Engineer: The target is a bacterial Rieske domain-containing protein, and the site is a patch of strands and loops that mixes aromatic and charged side chains. The binder is a nanobody.

Target sequence: MGMDRHMDQRPGRMGRRSFLDYLFGTGLAALAGAMLYPILHYLVPPKVKEVTASSVVAAKAGDLAPNAGKIVAFGGKPAIVLRTPEGEVRAFTAVCTHLACTVQYRADFKHVWCACHDGHYDLHGQVLAGPPPRPLEEFKVTVKDDDVIISRG

Starting nanobody: QVQLVESGGGSVQPGESLRLSCQASGRISSLQSVAWYRQAPGKQRELVARIFKSGYIIYGDSAWGRFTISRDNTRNTVYLQMTSLNVEDTAVYYCNGILLVDPITGEVEEYWGRGTQVTVSS

The predicted pose of the binder on its target:
Amino acid sequence: MGMDRHMDQRPGRMGRRSFLDYLFGTGLAALAGAMLYPILHYLVPPKVKEVTASSVVAAKAGDLAPNAGKIVAFGGKPAIVLRTPEGEVRAFTAVCTHLACTVQYRADFKHVWCACHDGHYDLHGQVLAGPPPRPLEEFKVTVKDDDVIISRG
Amino acid sequence: QVQLVESGGGSVQPGESLRLSCQASGRISSLQSVAWYRQAPGKQRELVARIFKSGYIIYGDSAWGRFTISRDNTRNTVYLQMTSLNVEDTAVYYCNGILLVDPITGEVEEYWGRGTQVTVSS
């Protein structure tokens, strides 16, 4: 074969230095690939079916009684839509600003409560008491016909 | 399962005071909140006072300025101190407890005592 005319057919005559260079080079490449593959897999998120929209129908207005609240999915996270005792409809993230537990509306408290660490939020999403460091993000509410629609403002 | 037992009810005259006690079958300090509710004949049950595990307190309209809720963890008891009682305070008083059962989701369970009668009559 013309391909072997420059190579010595004796085993190990590729030169000790050249053989070690190949072993070192292939070992580094394998190590780099083994380290890089999980990093790229981790950093490149899997294609997730988009569950978010710029707005969502959260409830029927007739189904949301005064002094009541409801959890709905919005942007892949929980949102809370509530109707105040006076009848105003408002919406906020339901993700507690302390440690991301889901908040609930309590008709008996007449405000929003996070049971995990006793976080309290008023009807404007402002912190009343407990460890939450900041208010709940408020969403825009539009009522069309009987639909309560929430969106990021 | 949490059992709540009320005590301290009775009959008194207008202007007198009573102290109600609520004890839990487990440690009362482990409940997220303990509250007193009352129900007068022909009326809906209403909040009197609520104390949270953090010490945050909510008073109902009926309690304003006259009733005080407190918790004593060493006696494993939540108290309702009622002063300046009048006939309209006649009701069955119930202890309510809220227990956190899933700290990831924030799910809670509520427990009620059997109630204790308070009667205010001249």

How do they meet?

Analyst: Every structure here is computed, and every statement about binding is inferred from those models without measurement. Numbering is sequential along each chain, with no antibody scheme. The binder's CDR loops gather around target Phe109 and Trp113, while binder Arg50 and Glu110 form salt bridges with target Asp108 and Arg106, respectively. Each step builds on the best design so far, the reference, and is compared with it.

Engineer: What does p.Phe52Tyr in CDR2 do?

Analyst: It is predicted to be very harmful. Binder Phe52 lies against target Phe109, Trp113, Asp118 and His120, and tyrosine keeps all but Phe109. The added hydroxyl may fit poorly in this largely aromatic niche and shift the ring. Phenylalanine stays.

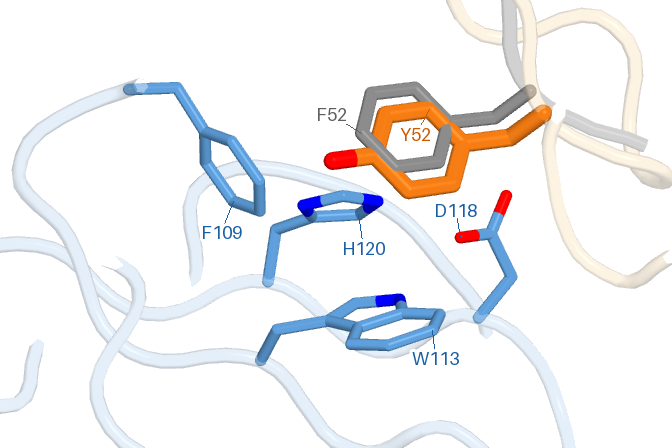
The p.Phe52Tyr substitution, with the old side chain gray, the new one orange, and target Phe109, Trp113, Asp118 and His120 blue. Dashes in these pictures mark polar contacts in a single prediction; the description keeps to bonds found in a majority of the models.

Engineer: And p.Ile58Val, also in CDR2?

Analyst: That is a predicted gain, and Val58 enters the reference. Both side chains touch target Phe109, so the extra carbon seems dispensable. Binder Glu110 also stops sitting near the like-charged target Asp108. That might ease repulsion, but the same thing happens with p.Phe52Tyr, so it is an incomplete explanation.

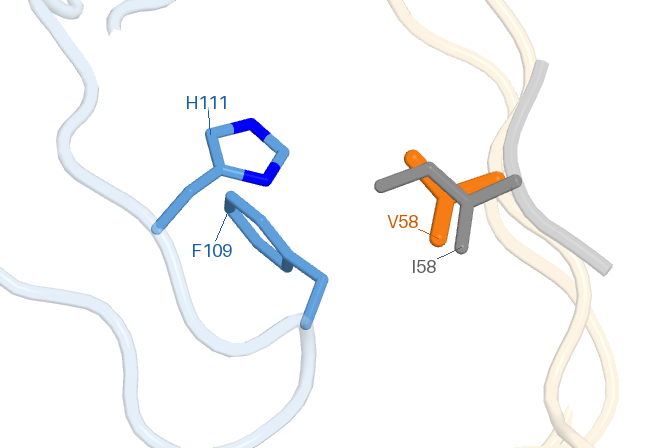
The p.Ile58Val substitution beside target Phe109 and His111.

Engineer: What about combining p.Arg50Met, p.Phe52Asn and p.Tyr56Trp in CDR2 with p.Ile104Val in CDR3?

Analyst: The set is predicted to destabilize the complex severely and is dropped. In the reference, binder Arg50 pairs with target Asp108, binder Phe52 and Tyr56 share target His120, and binder Ile104 grazes target Cys101. The variant cannot be placed reliably. Removing both a charge and a central ring is a plausible cause, though no substitution is isolated.

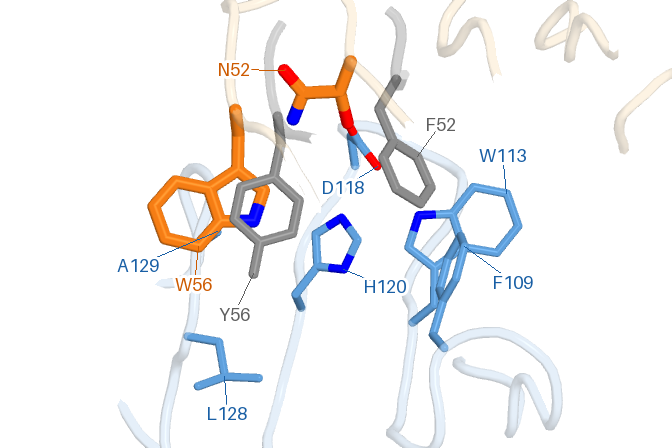
The p.Phe52Asn and p.Tyr56Trp substitutions near target Phe109, Trp113, His120 and Ala129.

Engineer: How does p.Tyr56Lys fare?

Analyst: It is predicted to be harmless, with no advantage, so the reference keeps tyrosine. The ring rests on target His120 and Ala129, whereas lysine reaches only His120. Its long aliphatic stem may stand in for much of the ring's packing.

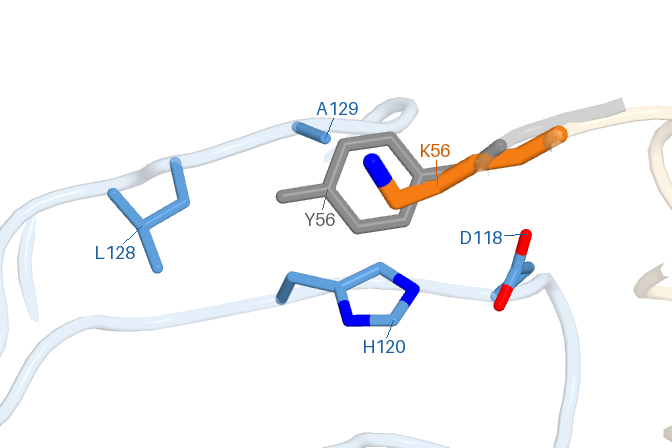
The p.Tyr56Lys substitution with target Asp118, His120, Leu128 and Ala129.

Engineer: What happens with p.Lys53Ser in the same loop?

Analyst: Predicted binding is about the same, and the reference stands. Lysine and serine each only brush target Asp118. Despite the opposite charges, lysine makes no salt bridge there, which may be why it is replaceable.

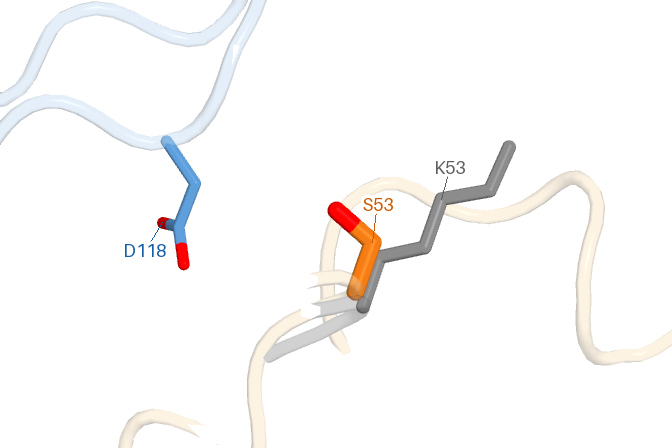
The p.Lys53Ser substitution near target Asp118.

Engineer: And p.Val108Thr in CDR3?

Analyst: This is predicted to boost binding and is carried forward. Threonine has nearly valine's shape and still leans on target Trp113, but its hydroxyl allows a hydrogen bond to target Gln104. Binder Thr105 also gains a backbone-to-backbone hydrogen bond with target Thr102, and binder Leu47 meets target Asp108. The benefit probably comes from adding polar bonds while preserving packing.

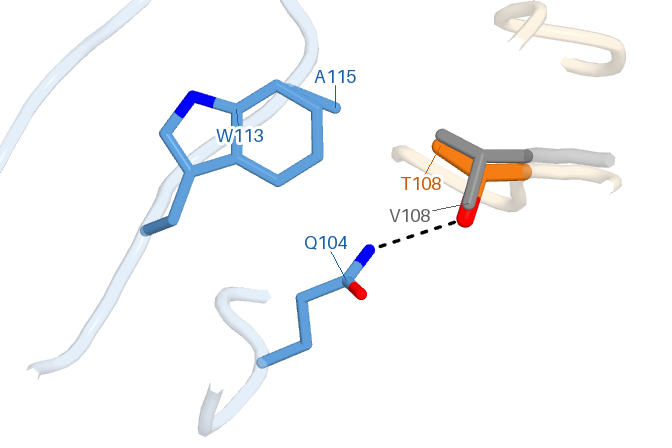
The p.Val108Thr substitution among target Gln104, Trp113 and Ala115.

Engineer: What does p.Glu110Asp do, farther along CDR3?

Analyst: It is predicted to be neutral and is not adopted. Either acid forms the salt bridge with target Arg106, suggesting that the pairing tolerates a shorter side chain.

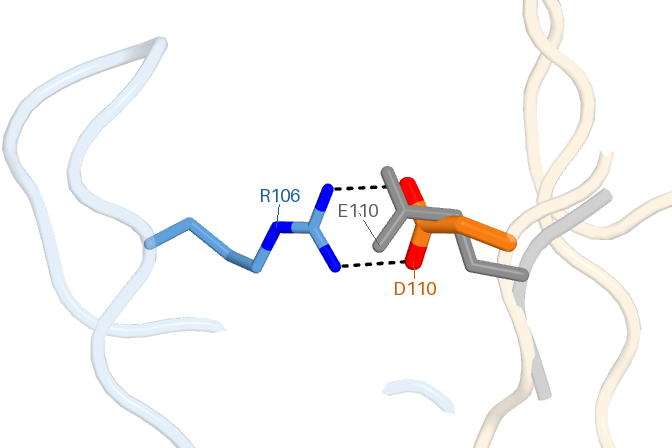
The p.Glu110Asp substitution beside target Arg106.

Engineer: In CDR1, what about p.Gln32Asn?

Analyst: Neither gain nor loss is predicted, so glutamine remains. The shorter amide still touches target Trp113 and hydrogen-bonds to the backbone of target Ala115. In CDR3, binder Thr105 loses its bond, while the backbones of binder Ile104 and Gly106 gain bonds to target Thr102 and Gln104. These shifts may roughly cancel.

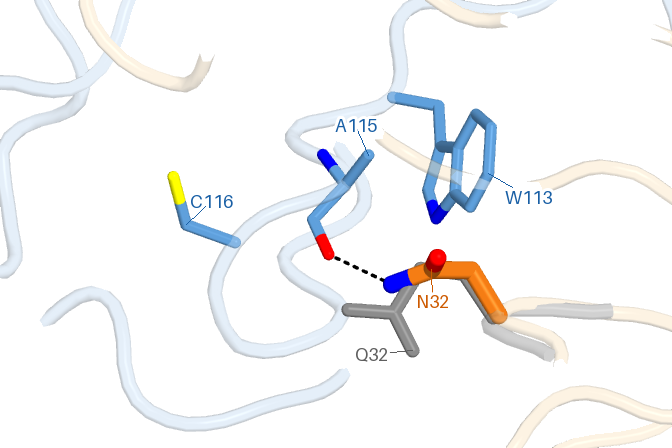
The p.Gln32Asn substitution with target Trp113, Ala115 and Cys116.

Engineer: How does p.Phe52Val compare with the reference?

Analyst: It is predicted to diminish binding and is set aside. Valine keeps phenylalanine's contacts with target Phe109, Trp113 and Asp118 but loses His120. Taken with the tyrosine result, this suggests that the niche suits a ring with phenylalanine's reach and no polar tip.

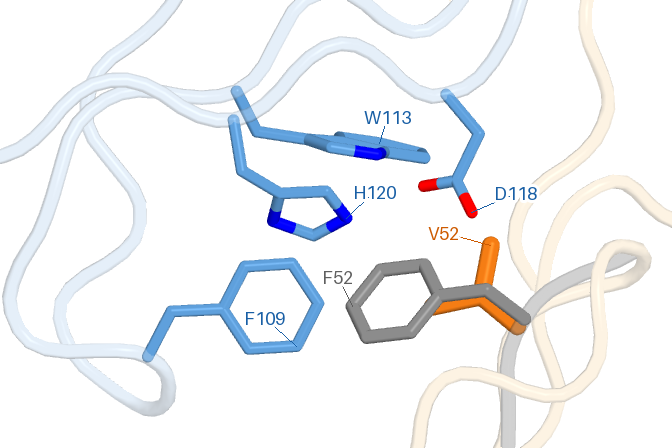
The p.Phe52Val substitution among target Phe109, Trp113, Asp118 and His120.

Engineer: And p.Thr105Tyr in CDR3?

Analyst: That step is predicted to be harmless, leaving the reference as it is. Threonine's backbone bond with target Thr102 gives way to a glancing contact, and binder Leu100 loses touch with target Cys116. Neither interaction appears essential here.

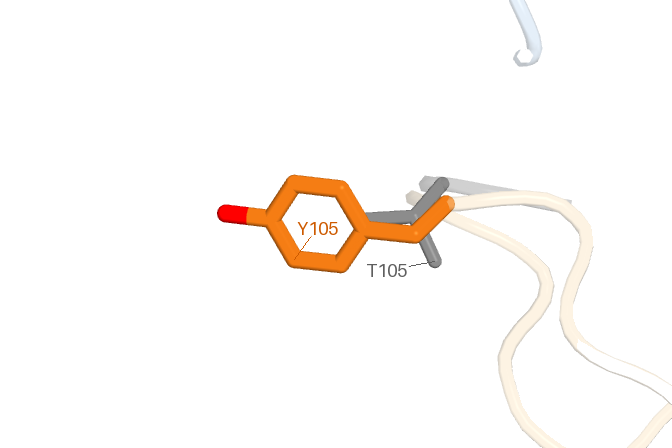
The p.Thr105Tyr substitution, with no target residue close enough to draw.

Engineer: What comes of p.Thr108Ser?

Analyst: A large predicted loss, so threonine stays. Serine retains a hydroxyl, yet loses both the bond to target Gln104 and the packing against Trp113, merely skimming target Gln104 and Ala115. Binder Gln32 and Thr105 lose their hydrogen bonds too. The branched shape shared by valine and threonine probably seats this residue and, in threonine, aims the hydroxyl.

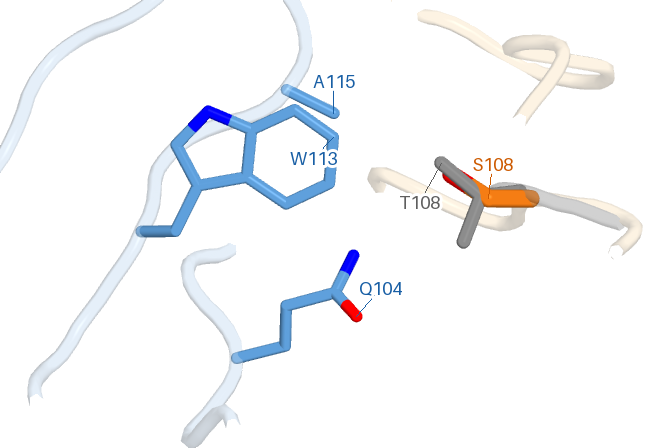
The p.Thr108Ser substitution near target Gln104, Trp113 and Ala115.

Engineer: Suppose p.Gln32Ser, p.Ser33Lys, p.Val58Met and p.Pro103Glu come together, across all three CDRs?

Analyst: They are predicted to be very harmful, and none is kept. In the reference, binder Gln32 and Val58 rest on target Trp113 and Phe109, respectively, while binder Ser33 and Pro103 make only faint contacts. The variant has no dependable bound arrangement. New charges or a looser CDR3 without its proline could contribute, but their effects cannot be separated.

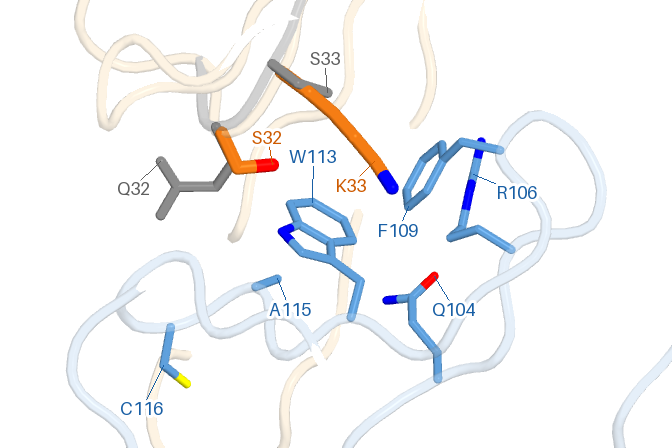
The p.Gln32Ser and p.Ser33Lys substitutions, laid onto the earlier design's pose, near target Phe109, Trp113 and Ala115.

Engineer: What about p.Gly106Tyr in CDR3?

Analyst: It is predicted to destabilize the complex, so glycine is retained. Glycine only skirts the surface, whereas tyrosine settles against target Cys101, Thr102 and Cys116. However, binder Gln32 loses its bond to target Ala115, binder Leu100 loses its packing there, and binder Leu47 leaves target Asp108. The ring may win its own contacts by displacing others.

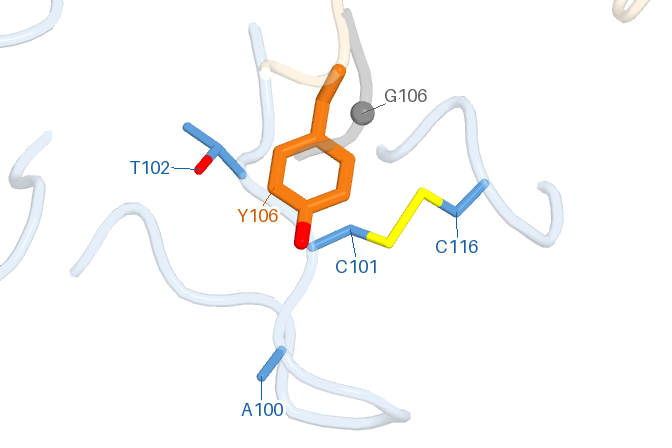
The p.Gly106Tyr substitution beside target Ala100, Cys101, Thr102 and Cys116.

Engineer: How do p.Lys53Ser, p.Tyr56Lys, p.Thr105Ala and p.Glu110Asp fare together?

Analyst: They are predicted to stabilize the complex, and all four join the reference. Binder Ser53 has no lasting contact, Lys56 covers target His120 and Ala129 as tyrosine does, and binder Asp110 keeps the bridge to target Arg106, though near the like-charged target Asp108.

Binder Ala105 lacks threonine's backbone bond to target Thr102, but the backbones of binder Pro103 and Ile104 now bond there, and that of binder Gly106 bonds to target Gln104. This apparent reseating of CDR3 may outweigh hydrogen bonds lost from binder Gln32 and Tyr37. Three of these substitutions are neutral individually in earlier steps, and this step alone cannot assign the credit.

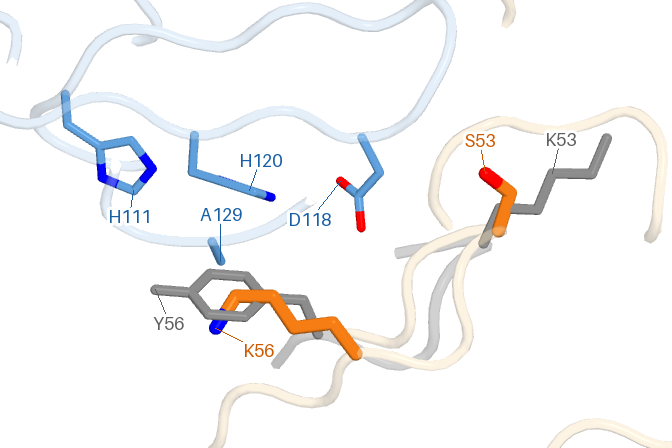
The p.Tyr56Lys and p.Lys53Ser substitutions with target His111, Asp118, His120 and Ala129.

Engineer: And p.Arg50Lys and p.Ser54Ile in CDR2, with p.Leu100Val and p.Gly106Arg in CDR3?

Analyst: This combination is predicted to diminish binding sharply and is discarded. In the reference, binder Arg50 pairs with target Asp108, binder Ser54 and Gly106 bond to target Asp118 and Gln104, and binder Leu100 covers target Ala115 and Cys116. No trustworthy placement emerges for the variant. Losing serine's hydroxyl or crowding the glycine position might matter, but the cause is unresolved.

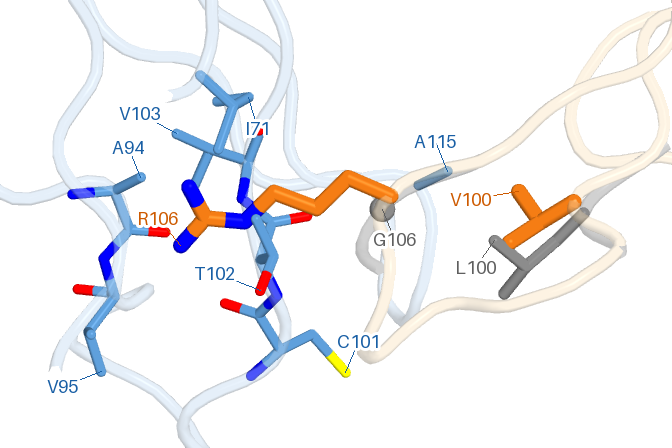
The p.Gly106Arg and p.Leu100Val substitutions, laid onto the earlier design's pose, near target Cys101, Thr102, Val103 and Ala115.

Engineer: What does p.Gln32Phe do?

Analyst: It brings a large predicted loss, and glutamine stays. Binder Gln32 fits against target Trp113 and Ala115, while the phenylalanine variant's position is too uncertain for contacts to be read. Since asparagine is tolerated earlier, this spot probably suits a modest polar side chain better than a bulky ring.

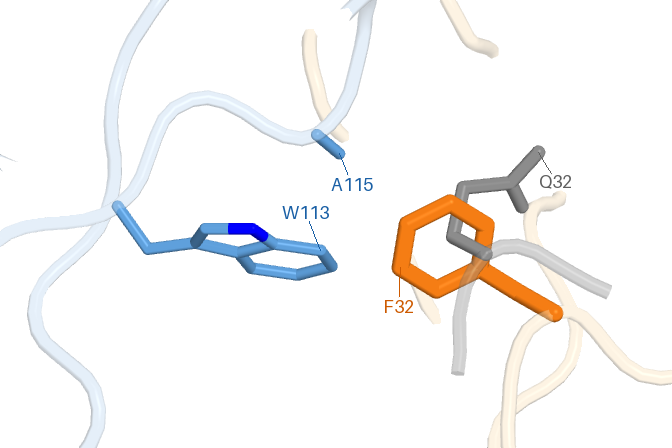
The p.Gln32Phe substitution beside target Trp113 and Ala115.

Engineer: What about the reversal p.Lys56Tyr?

Analyst: It is predicted to be harmful, so lysine remains. Both residues contact target His120 and Ala129, so local packing does not explain the difference. Elsewhere, binder Tyr37 regains its bond to target Asp108, but binder Pro103 loses its backbone bond and binder Arg50 approaches the like-charged target Arg106. Lysine appears helpful in this background, although the same exchange is neutral earlier.

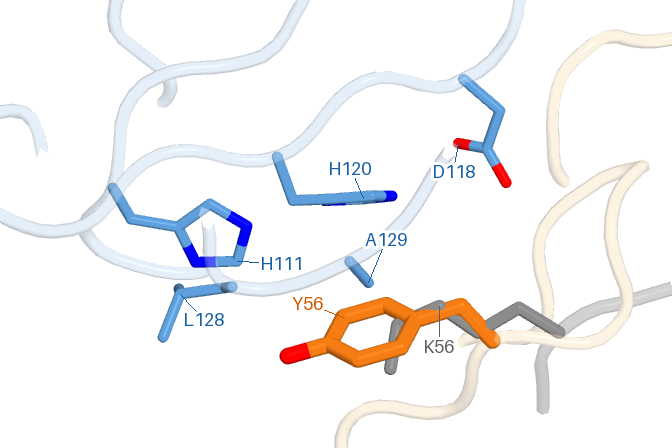
The p.Lys56Tyr substitution near target His111, Asp118, His120 and Ala129.

Engineer: And p.Glu107Asp in CDR3?

Analyst: It is predicted to be harmless, and the reference is unchanged. Neither acid holds a stable contact with the target, which probably explains why shortening it matters little.

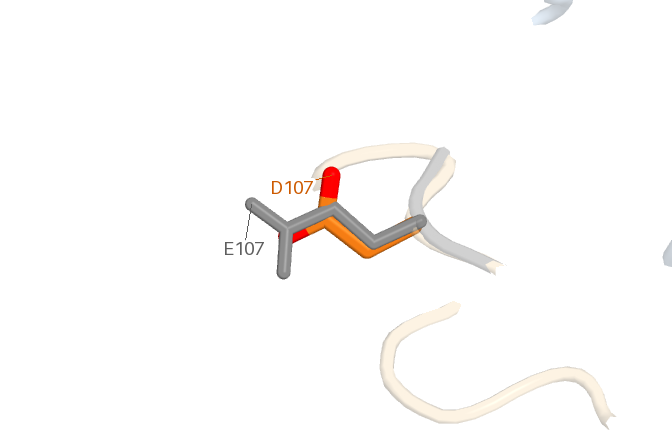
The p.Glu107Asp substitution, with no target residue near enough to show.

Engineer: Which design is best overall?

Analyst: The one carrying p.Lys53Ser, p.Tyr56Lys, p.Ile58Val, p.Thr105Ala, p.Val108Thr and p.Glu110Asp. It shows a large predicted gain over the start, with a confidently modelled interface.

Final sequence: QVQLVESGGGSVQPGESLRLSCQASGRISSLQSVAWYRQAPGKQRELVARIFSSGKIVYGDSAWGRFTISRDNTRNTVYLQMTSLNVEDTAVYYCNGILLVDPIAGETEDYWGRGTQVTVSS

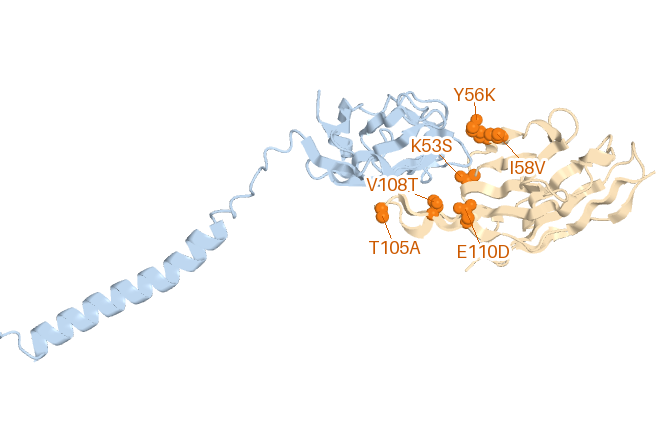
The whole final complex, with the target pale blue, the binder pale orange, and side chains that differ from the start as orange spheres.

Engineer: So what does this target want from a binder?

Analyst: The predictions favor close packing around target Phe109, Trp113 and His120, with phenylalanine at binder position 52, valine at 58 and, in the final background, lysine at 56. At binder position 108 they favor threonine, which combines a branched shape with a hydroxyl for target Gln104. Binder position 32 suits an amide, and 110 accepts either acid opposite target Arg106.

The favored design also keeps binder Arg50 and Ser54 as polar partners for target Asp108 and Asp118, and binder Ile98 and Leu100 for packing, though none is varied alone. Its CDR3 backbone bonds to target Thr102 and Gln104, while binder positions 53, 105 and 107 tolerate the alternatives tried.

On the binder, the predictions argue against tyrosine or valine at 52, serine at 108, and a bulky ring replacing Gln32 or Gly106, even when that ring makes new contacts of its own.